An exposed β-strand poses an awkward chemical problem: a binder must replace the water on its backbone while accommodating a mixture of charged and greasy side chains. The site on this VOC domain-containing protein from Streptomyces was such a strand, with its neighbouring strands and loops. Every structure and outcome described here was computed, and none was measured in an assay.

Target sequence: MKQQPAPNAPSICPYLFYRDPAKGFAFLLEAFGLEKRTVHEVDGQVLNAQAGLGPYTVFVGQARTERKLQPASELPAVHAGVMMVVDDVDAHYRRAHQAGAVIEYEPRDMPYGLREYGARDLEGNLWFFASHLTS

Starting 90-residue minibinder: GEEVIITLPLSDLSSDELIKAMKEFLSKFGADDSSKKILEQFKKAVKKINSREEFFDAMFAFSNAIQQAPRQNGNDNPHPLTLRITSPRR

Backbone model:
């Protein structure tokens, strides 16, 4: 049984903004196997949510064009991505592909010791998933 | 874990009614010391509400505190939690 991190331990959490947060969040759970942690709704609209993998959290928020918070699909380029290490990257890839993720490249062995693939989520945000090559 | 769903109307509930509802809800988690702390923070936040945004801030803070609270058996994974706030229809 894995322990929770200490309450004040440092952390870094991606914060992604979606035009449709409900669908964007659901896609992360279905396609990328993240776990639901928190969902906040007002009048049937998801305002924010949290998805997790082990001790790590991804925040999902509502895109707000007036605050220049937009998903990658609405931008001329992507300037950031999220990288996650997962147990079985080939199984993860098949799940993501079947769920409709746009595959940037299929799993391949990289010179830095990872087997890795790249994908876009429902609103074009860039993700990388990898497993360590050593067993 | 089992998902927990809290549904609240966006209405003119008094501070006492909100506190009573949240106290009853907290009894489901079995985190006695954490429940007292969460409820006391909620009471302080509700007393300060002067706007719709402050109401949402208080409810979201309460929701996040519940999600992070220890459960019975101590080290169980947190239950996923959905907080739904609905406006009344006219």
């Amino acid at each position: 049984m894995k322990q929770q991190p200490a309450p004040n331990a440092p952390s870094i959490c991606p914060y992604l903004f979606y035009r449709d947060p409900a669908k964007g969040f659901a896609f992360l759970l279905e396609a990328f196997g993240l776990e639901k942690r928190t969902v906040h709704e007002v009048d049937g609209q998801v305002l924010n949510a949290q998805a997790g993998l082990g001790p790590y959290t991804v925040f999902v928020g509502q895109a707000r064009t007036e605050r220049k918070l937009q998903p990658a699909s609405e931008l001329p380029a992507v300037h950031a991505g999220v990288m996650m290490v997962v147990d079985d990257v080939d199984a993860h890839y098949r799940r993501a592909h079947q769920a409709g993720a746009v595959i940037e490249y299929e799993p391949r062995d990289m010179p830095y010791g990872l087997r890795e693939y790249g994908a876009r989520d429902l609103e074009g945000n860039l993700w990388f998933f990898a497993s360590h090559l050593t067993s | 874990g089992e998902e927990v769903i809290i549904t609240l109307p966006l209405s003119d509930l008094s501070s006492d009614e909100l506190i009573k509802a949240m106290k009853e809800f907290l009894s489901k988690f079995g985190a006695d010391d954490s429940s007292k702390k969460i409820l006391e923070q909620f009471k302080k936040a509700v007393k300060k509400i002067n706007s719709r945004e402050e109401f949402f801030d208080a409810m979201f803070a309460f929701s996040n505190a519940i999600q992070q609270a220890p459960r019975q058996n101590g080290n169980d994974n947190p239950h996923p939690l959905t907080l739904r706030i609905t406006s009344p229809r006219r």

The binder's second strand paired with the target's backbone from Arg37 to Asp43, while its third helix lay against target Arg37, His40, Val42 and Leu47. Each round introduced mutations into the template, the best binder so far, and was judged against it.

## Round 1: S63F and I85E

Binder Ser63 hydrogen-bonded to target His40, while Ile85 paired with the backbone of target Glu41 and Asp43 and touched Val42. Mutating both was predicted to impair binding severely, and no reliable complex emerged. Phenylalanine may have crowded His40, and glutamate probably sat poorly near the target's acids.

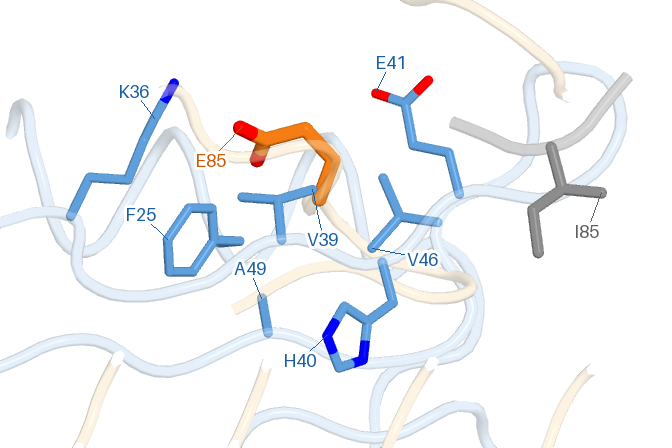
I85E overlaid on the template's pose near target Val39, His40 and Glu41, with the old side chain gray, the new one orange and target residues blue. Throughout, dashed lines are the polar contacts of just the one model drawn; only those that persist from model to model count as bonds in the text.

## Round 2: F60Y and R84Y

Binder Phe60 rested on target His40 and Leu47, and Arg84 formed a salt bridge with target Glu41. The modelled interaction got much weaker, with no convincing pose. Burying a hydroxyl at 60 or losing the charge at 84 could each have contributed.

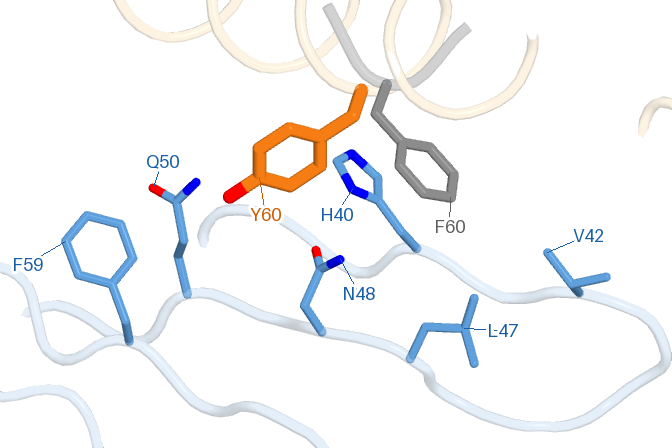
F60Y overlaid on the template's pose near target His40, Val42 and Leu47.

## Round 3: P80Y and T86H

Binder Pro80 leaned on target Lys36, and Thr86 grazed target Asp43. These mutations were expected to hurt, and left the docking uncertain. Proline's rigidity or threonine's preference for strands may have been missed.

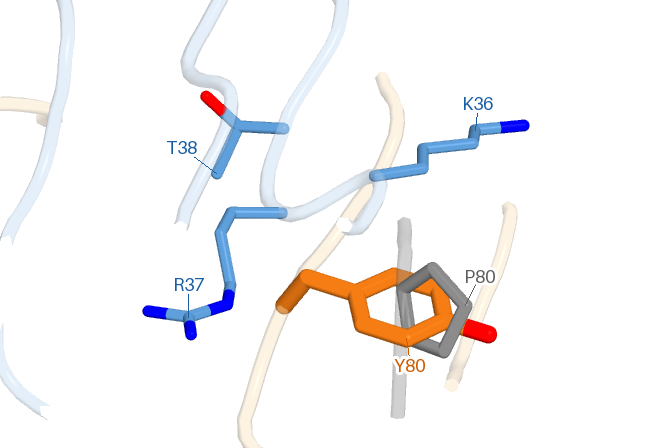
P80Y beside target Lys36, Arg37 and Thr38.

## Round 4: T82I and S87T

Binder Thr82 lay against target Val39, and Ser87 made backbone and side-chain hydrogen bonds with target Asp43. The pair was predicted to be neutral, so the template stayed. Ile82 still met Val39, and Thr87 kept the bonds while adding some packing, as befits conservative changes of shape.

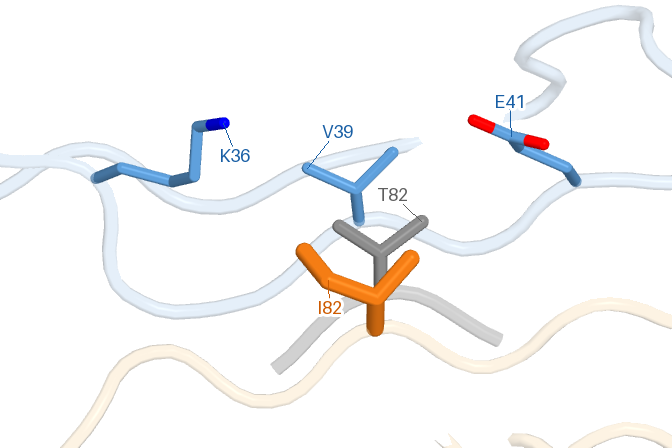
T82I beside target Val39 and Glu41.

## Round 5: T82H and L83K

Next to binder Thr82 and its contact with target Val39, Leu83 paired with the backbone of target Val39 and Glu41 and covered His40. The mutations were predicted to be strongly deleterious, and no dependable pose remained. A lysine charge in leucine's sheltered place was a plausible cause, though not isolated.

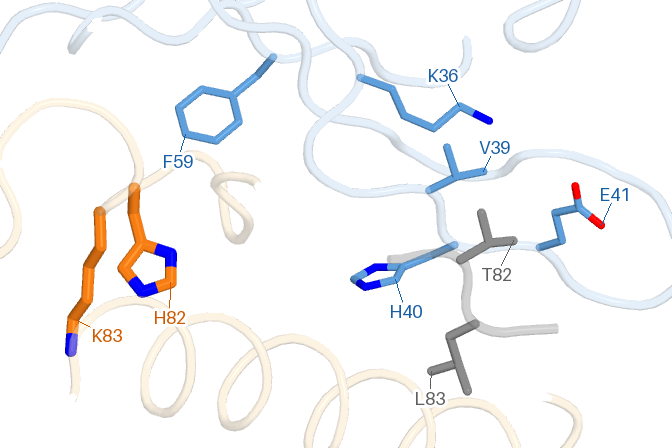
L83K and T82H overlaid on the template's pose near target Val39, His40 and Glu41.

## Round 6: L81I and R84K

Binder Leu81 shared backbone hydrogen bonds with target Arg37 and Val39, and Arg84 held the salt bridge to target Glu41. The changes were predicted to improve binding, and both entered the template. Ile81 kept the pairing, but Lys84 only packed against Glu41, and binder Ile85 lost touch with target Val42. The contacts did not explain the gain; perhaps β-branched isoleucine steadied the strand.

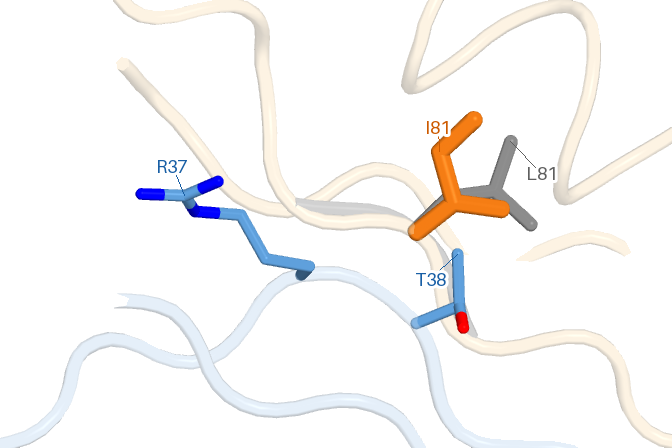
L81I beside target Arg37 and Thr38.

## Round 7: N64D and T82I

In the new template, binder Asn64 hydrogen-bonded to target Thr38, and Thr82 still touched target Val39. This pair was expected to hurt badly, and gave no credible complex. Since T82I had been tolerated in round 4, suspicion fell on aspartate, which adds a charge and cannot donate the amide's hydrogen bond.

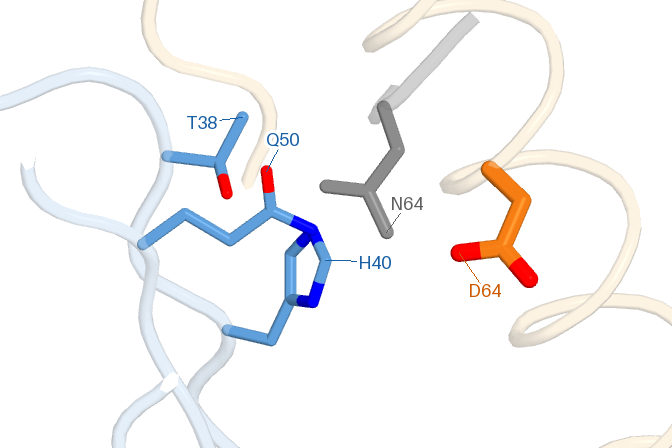
N64D overlaid on the template's pose near target Thr38, His40 and Gln50.

## Round 8: Q67M and T82I

Binder Gln67 lay across target Arg37 and Thr38, with Thr82 on target Val39. The modelled interaction became far weaker, and the binder could not be placed reliably. Methionine may have suited these polar neighbours poorly, or Ile82 may have been less acceptable in this template.

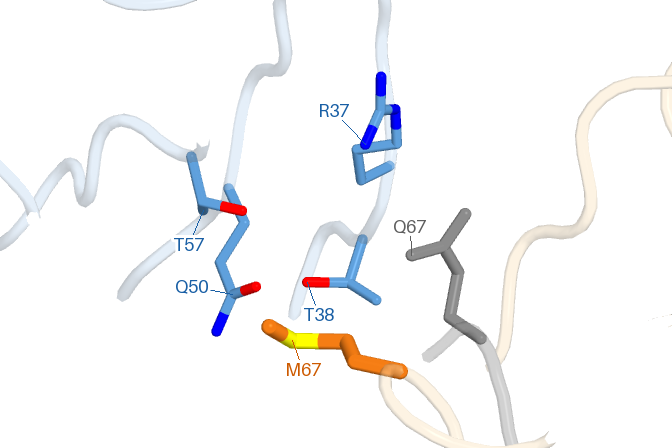
Q67M overlaid on the template's pose near target Arg37, Thr38 and Gln50.

## Round 9: S51T and N64D

Binder Ser51 had no lasting target contact, whereas Asn64 bonded to target Thr38. Binding was predicted to be greatly impaired, with no trustworthy pose. A second loss with N64D, under a different partner mutation, strengthened the case against an acid there.

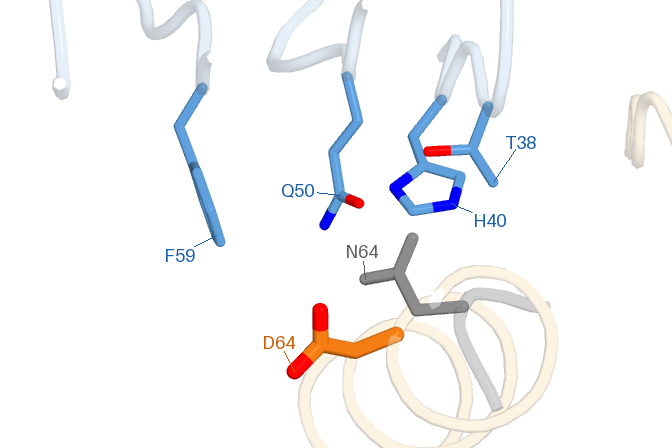
N64D overlaid on the template's pose near target Thr38, His40 and Gln50.

## Round 10: S34E and K84R

Binder Ser34, in the second helix, sat off the interface, and Lys84 rested against target Glu41. The mutations were predicted to be beneficial, and both were carried forward. Glu34 made no steady target contact, while Arg84 recovered the salt bridge. The broad guanidinium group probably engaged Glu41 better, hinting that round 6 had gained despite its lysine, although Glu34 could also have favored the helix.

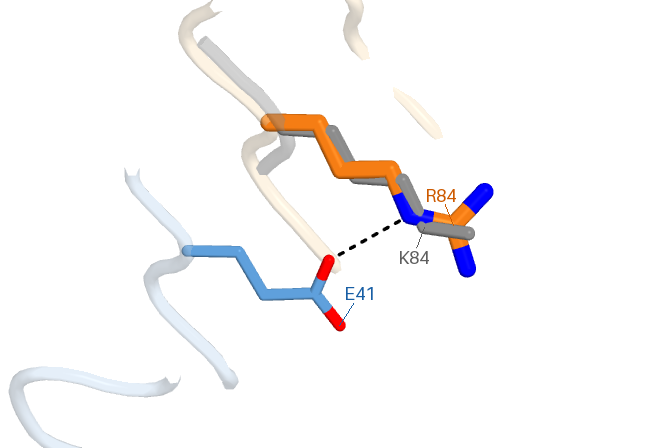
K84R beside target Glu41.

## Round 11: S63T and Q67H

Binder Ser63 bonded to target His40, and Gln67 covered target Arg37 and Thr38. The modelled interaction got weaker. His67 kept its neighbours and binder Ile85 regained target Val42, but Thr63 packed against Thr38 and His40 without the hydrogen bond. Extra packing apparently could not replace a well-aimed hydroxyl, though histidine may have shared the blame.

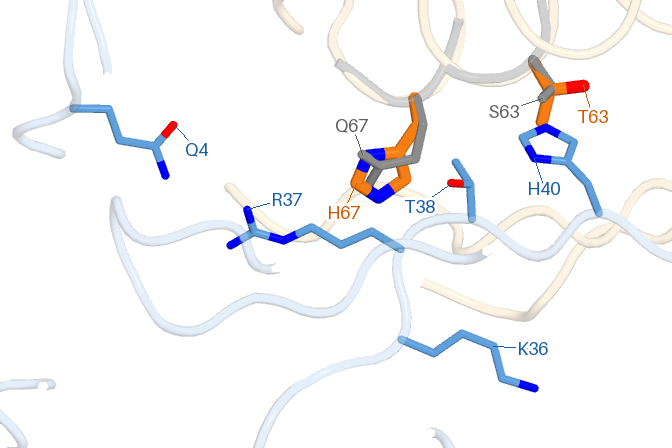
Q67H and S63T near target Arg37, Thr38 and His40.

## Round 12: Q67M and Q68A

Binder Gln67 touched target Arg37 and Thr38, and Gln68 hydrogen-bonded to target Gln50. Replacing both was expected to hurt. Met67 preserved the packing, so methionine alone probably did not explain the lost pose in round 8. Ala68 merely brushed target Asn8, making the missing Gln50 bond a likely cost.

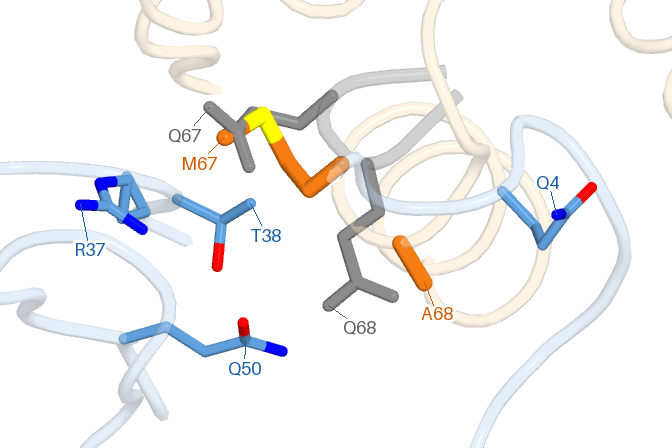
Q67M and Q68A near target Arg37, Thr38 and Gln50.

## Round 13: F56A and N77Q

Binder Phe56 covered target Val42, while Asn77 only skimmed target Glu35. The result was predicted to be highly deleterious, and no well-defined complex was found. Removing the ring probably uncovered a hydrophobic patch.

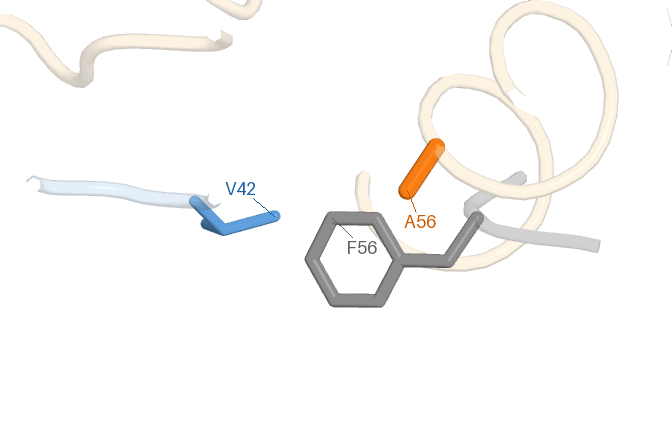
F56A beside target Val42.

## Round 14: F60S and Q68L

Binder Phe60 sat on target His40 and Leu47, and Gln68 bonded to target Gln50. These mutations were predicted to impair binding sharply, leaving the pose unresolved. Serine could hardly fill the ring's space, and leucine had no side-chain group to bond with Gln50.

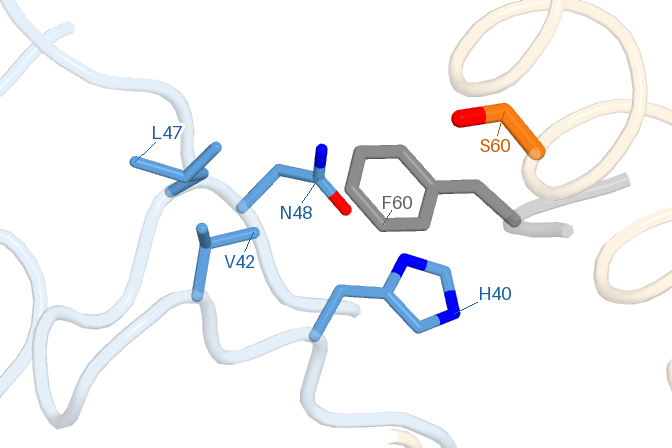
F60S overlaid on the template's pose near target His40, Val42, Leu47 and Asn48.

## Round 15: R52I and D76F

Binder Arg52 made glancing contact with target Val42, and Asp76 lay against target Lys2. The modelled interaction weakened drastically, with no reliable docking. Such peripheral contacts explained little, but trading exposed charges for hydrophobic groups may have unsettled the binder.

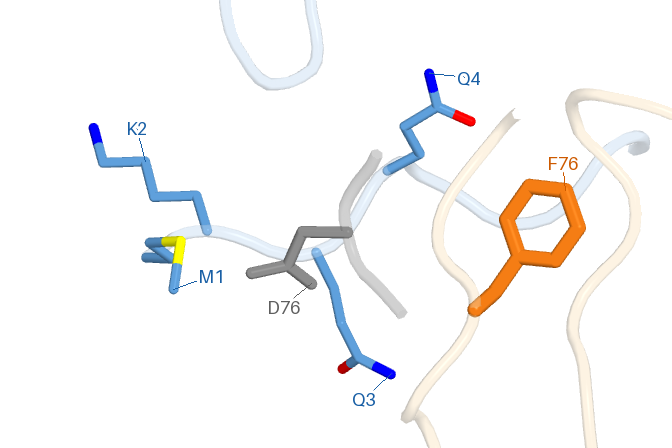
D76F overlaid on the template's pose near target Met1, Lys2, Gln3 and Gln4.

## Round 16: N77D and I81L

Binder Asn77 grazed target Glu35, and Ile81 paired with the backbone of target Arg37 and Val39. The changes were expected to hurt greatly, and yielded no convincing pose. Leucine had docked in the starting design, so repulsion between Asp77 and Glu35 may have compounded the loss of β-branching.

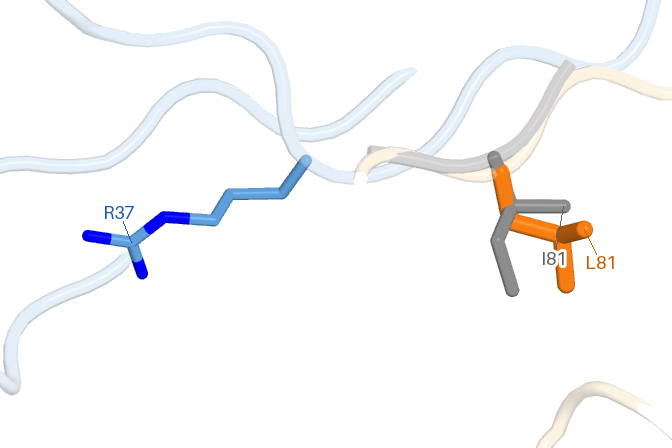
I81L beside target Arg37.

## Round 17: D76N and P80A

Binder Asp76 touched target Lys2, and Pro80 touched target Lys36 and Arg37. The pair was predicted to be neutral and was not kept. Asn76 let go of Lys2, while Ala80 retained both neighbours. Proline thus seemed dispensable, pointing to tyrosine's bulk or T86H as the trouble in round 3.

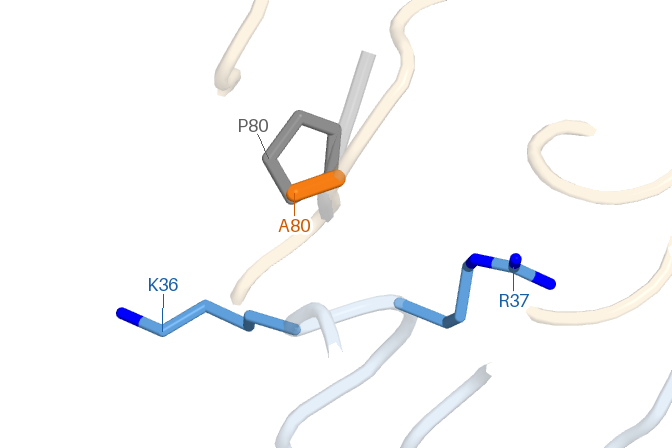
P80A beside target Lys36 and Arg37.

## Round 18: D33E and F42Y

Neither Asp33 nor Phe42, both in the binder's second helix, steadily touched the target. The mutations were predicted to improve binding greatly, and both joined the template. The new residues also stayed off the interface, yet binder Glu53 gained a salt bridge to target Arg67, Phe60 reached target Val42, and Ser63 packed against target His40. A subtle change in the fold may have seated the third helix better, but neither mutation could be credited alone.

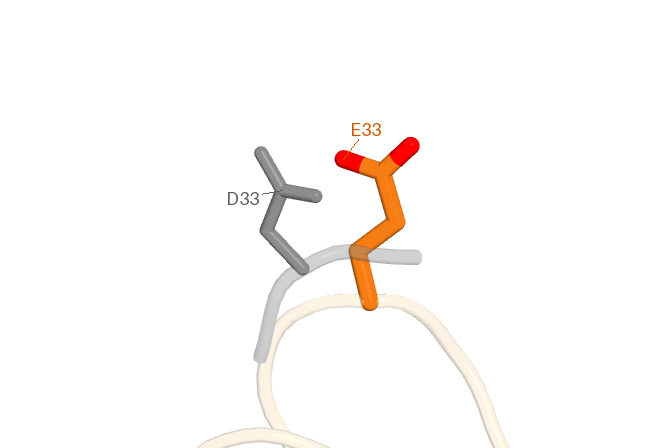
D33E, with no target residue close enough to be drawn.

## Round 19: Q67N and S87L

Binder Gln67 spanned target Arg37 and Thr38, and Ser87 bonded to target Asp43. The modelled interaction got much weaker. Asn67 scarcely reached its partners, and Leu87 packed on target Val42 and Asp43 but kept only the backbone bond. Binder Asn64 gained a bond to target Gln50, while Phe60 lost target Val42 and Asn48, and Ser63 its packing on His40. A shorter amide and a missing hydroxyl probably loosened the fit.

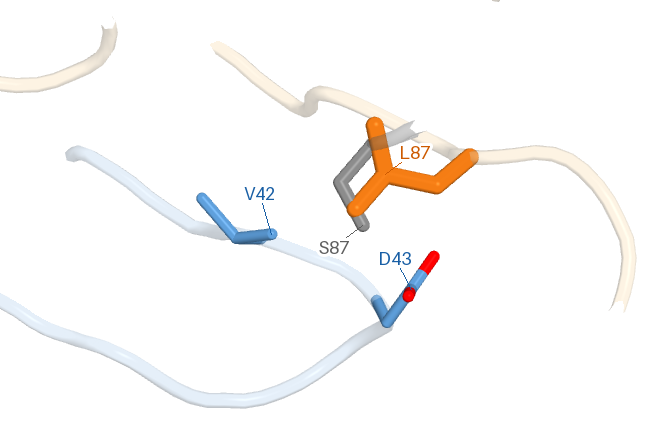
S87L beside target Val42 and Asp43.

## What the target wants

The best design came from round 18 and differed from the start by D33E, S34E, F42Y and L81I. It had a confidently modelled interface and was predicted to bind far better than the starting design.

Final sequence: GEEVIITLPLSDLSSDELIKAMKEFLSKFGADEESKKILEQYKKAVKKINSREEFFDAMFAFSNAIQQAPRQNGNDNPHPITLRITSPRR

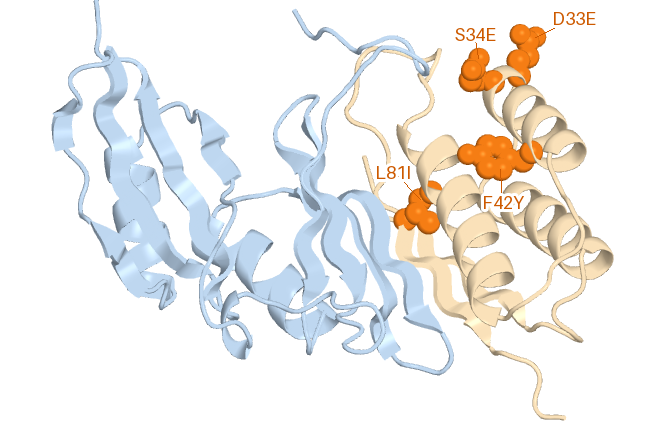
The final complex, with the target pale blue, the binder pale orange and side chains that differ from the start as orange spheres.

The predictions favored a binder strand paired with target Arg37 through Asp43, carrying hydrophobic residues at 81, 83 and 85, preferably isoleucine at 81. Arginine at 84 suited target Glu41, and a small hydroxyl side chain at 87 suited target Asp43.

On the binder's helix, they favored phenylalanines at 56 and 60 over the target's Val42, His40 and Leu47 patch. Around these sat polar partners: Ser63 for target His40, Asn64 for Thr38, Gln67 for Arg37 and Thr38, and Gln68 for Gln50. Binder Glu3 and Glu53 met target Lys36 and Arg67, and residues away from the interface also appeared to matter.

Because mutations came in pairs, individual assignments remained inferences. The predictions nevertheless argued against acids at binder positions 64, 77 and 85, a charge at 83, shrinking either phenylalanine, and exchanging polar hydrogen bonds for mere bulk.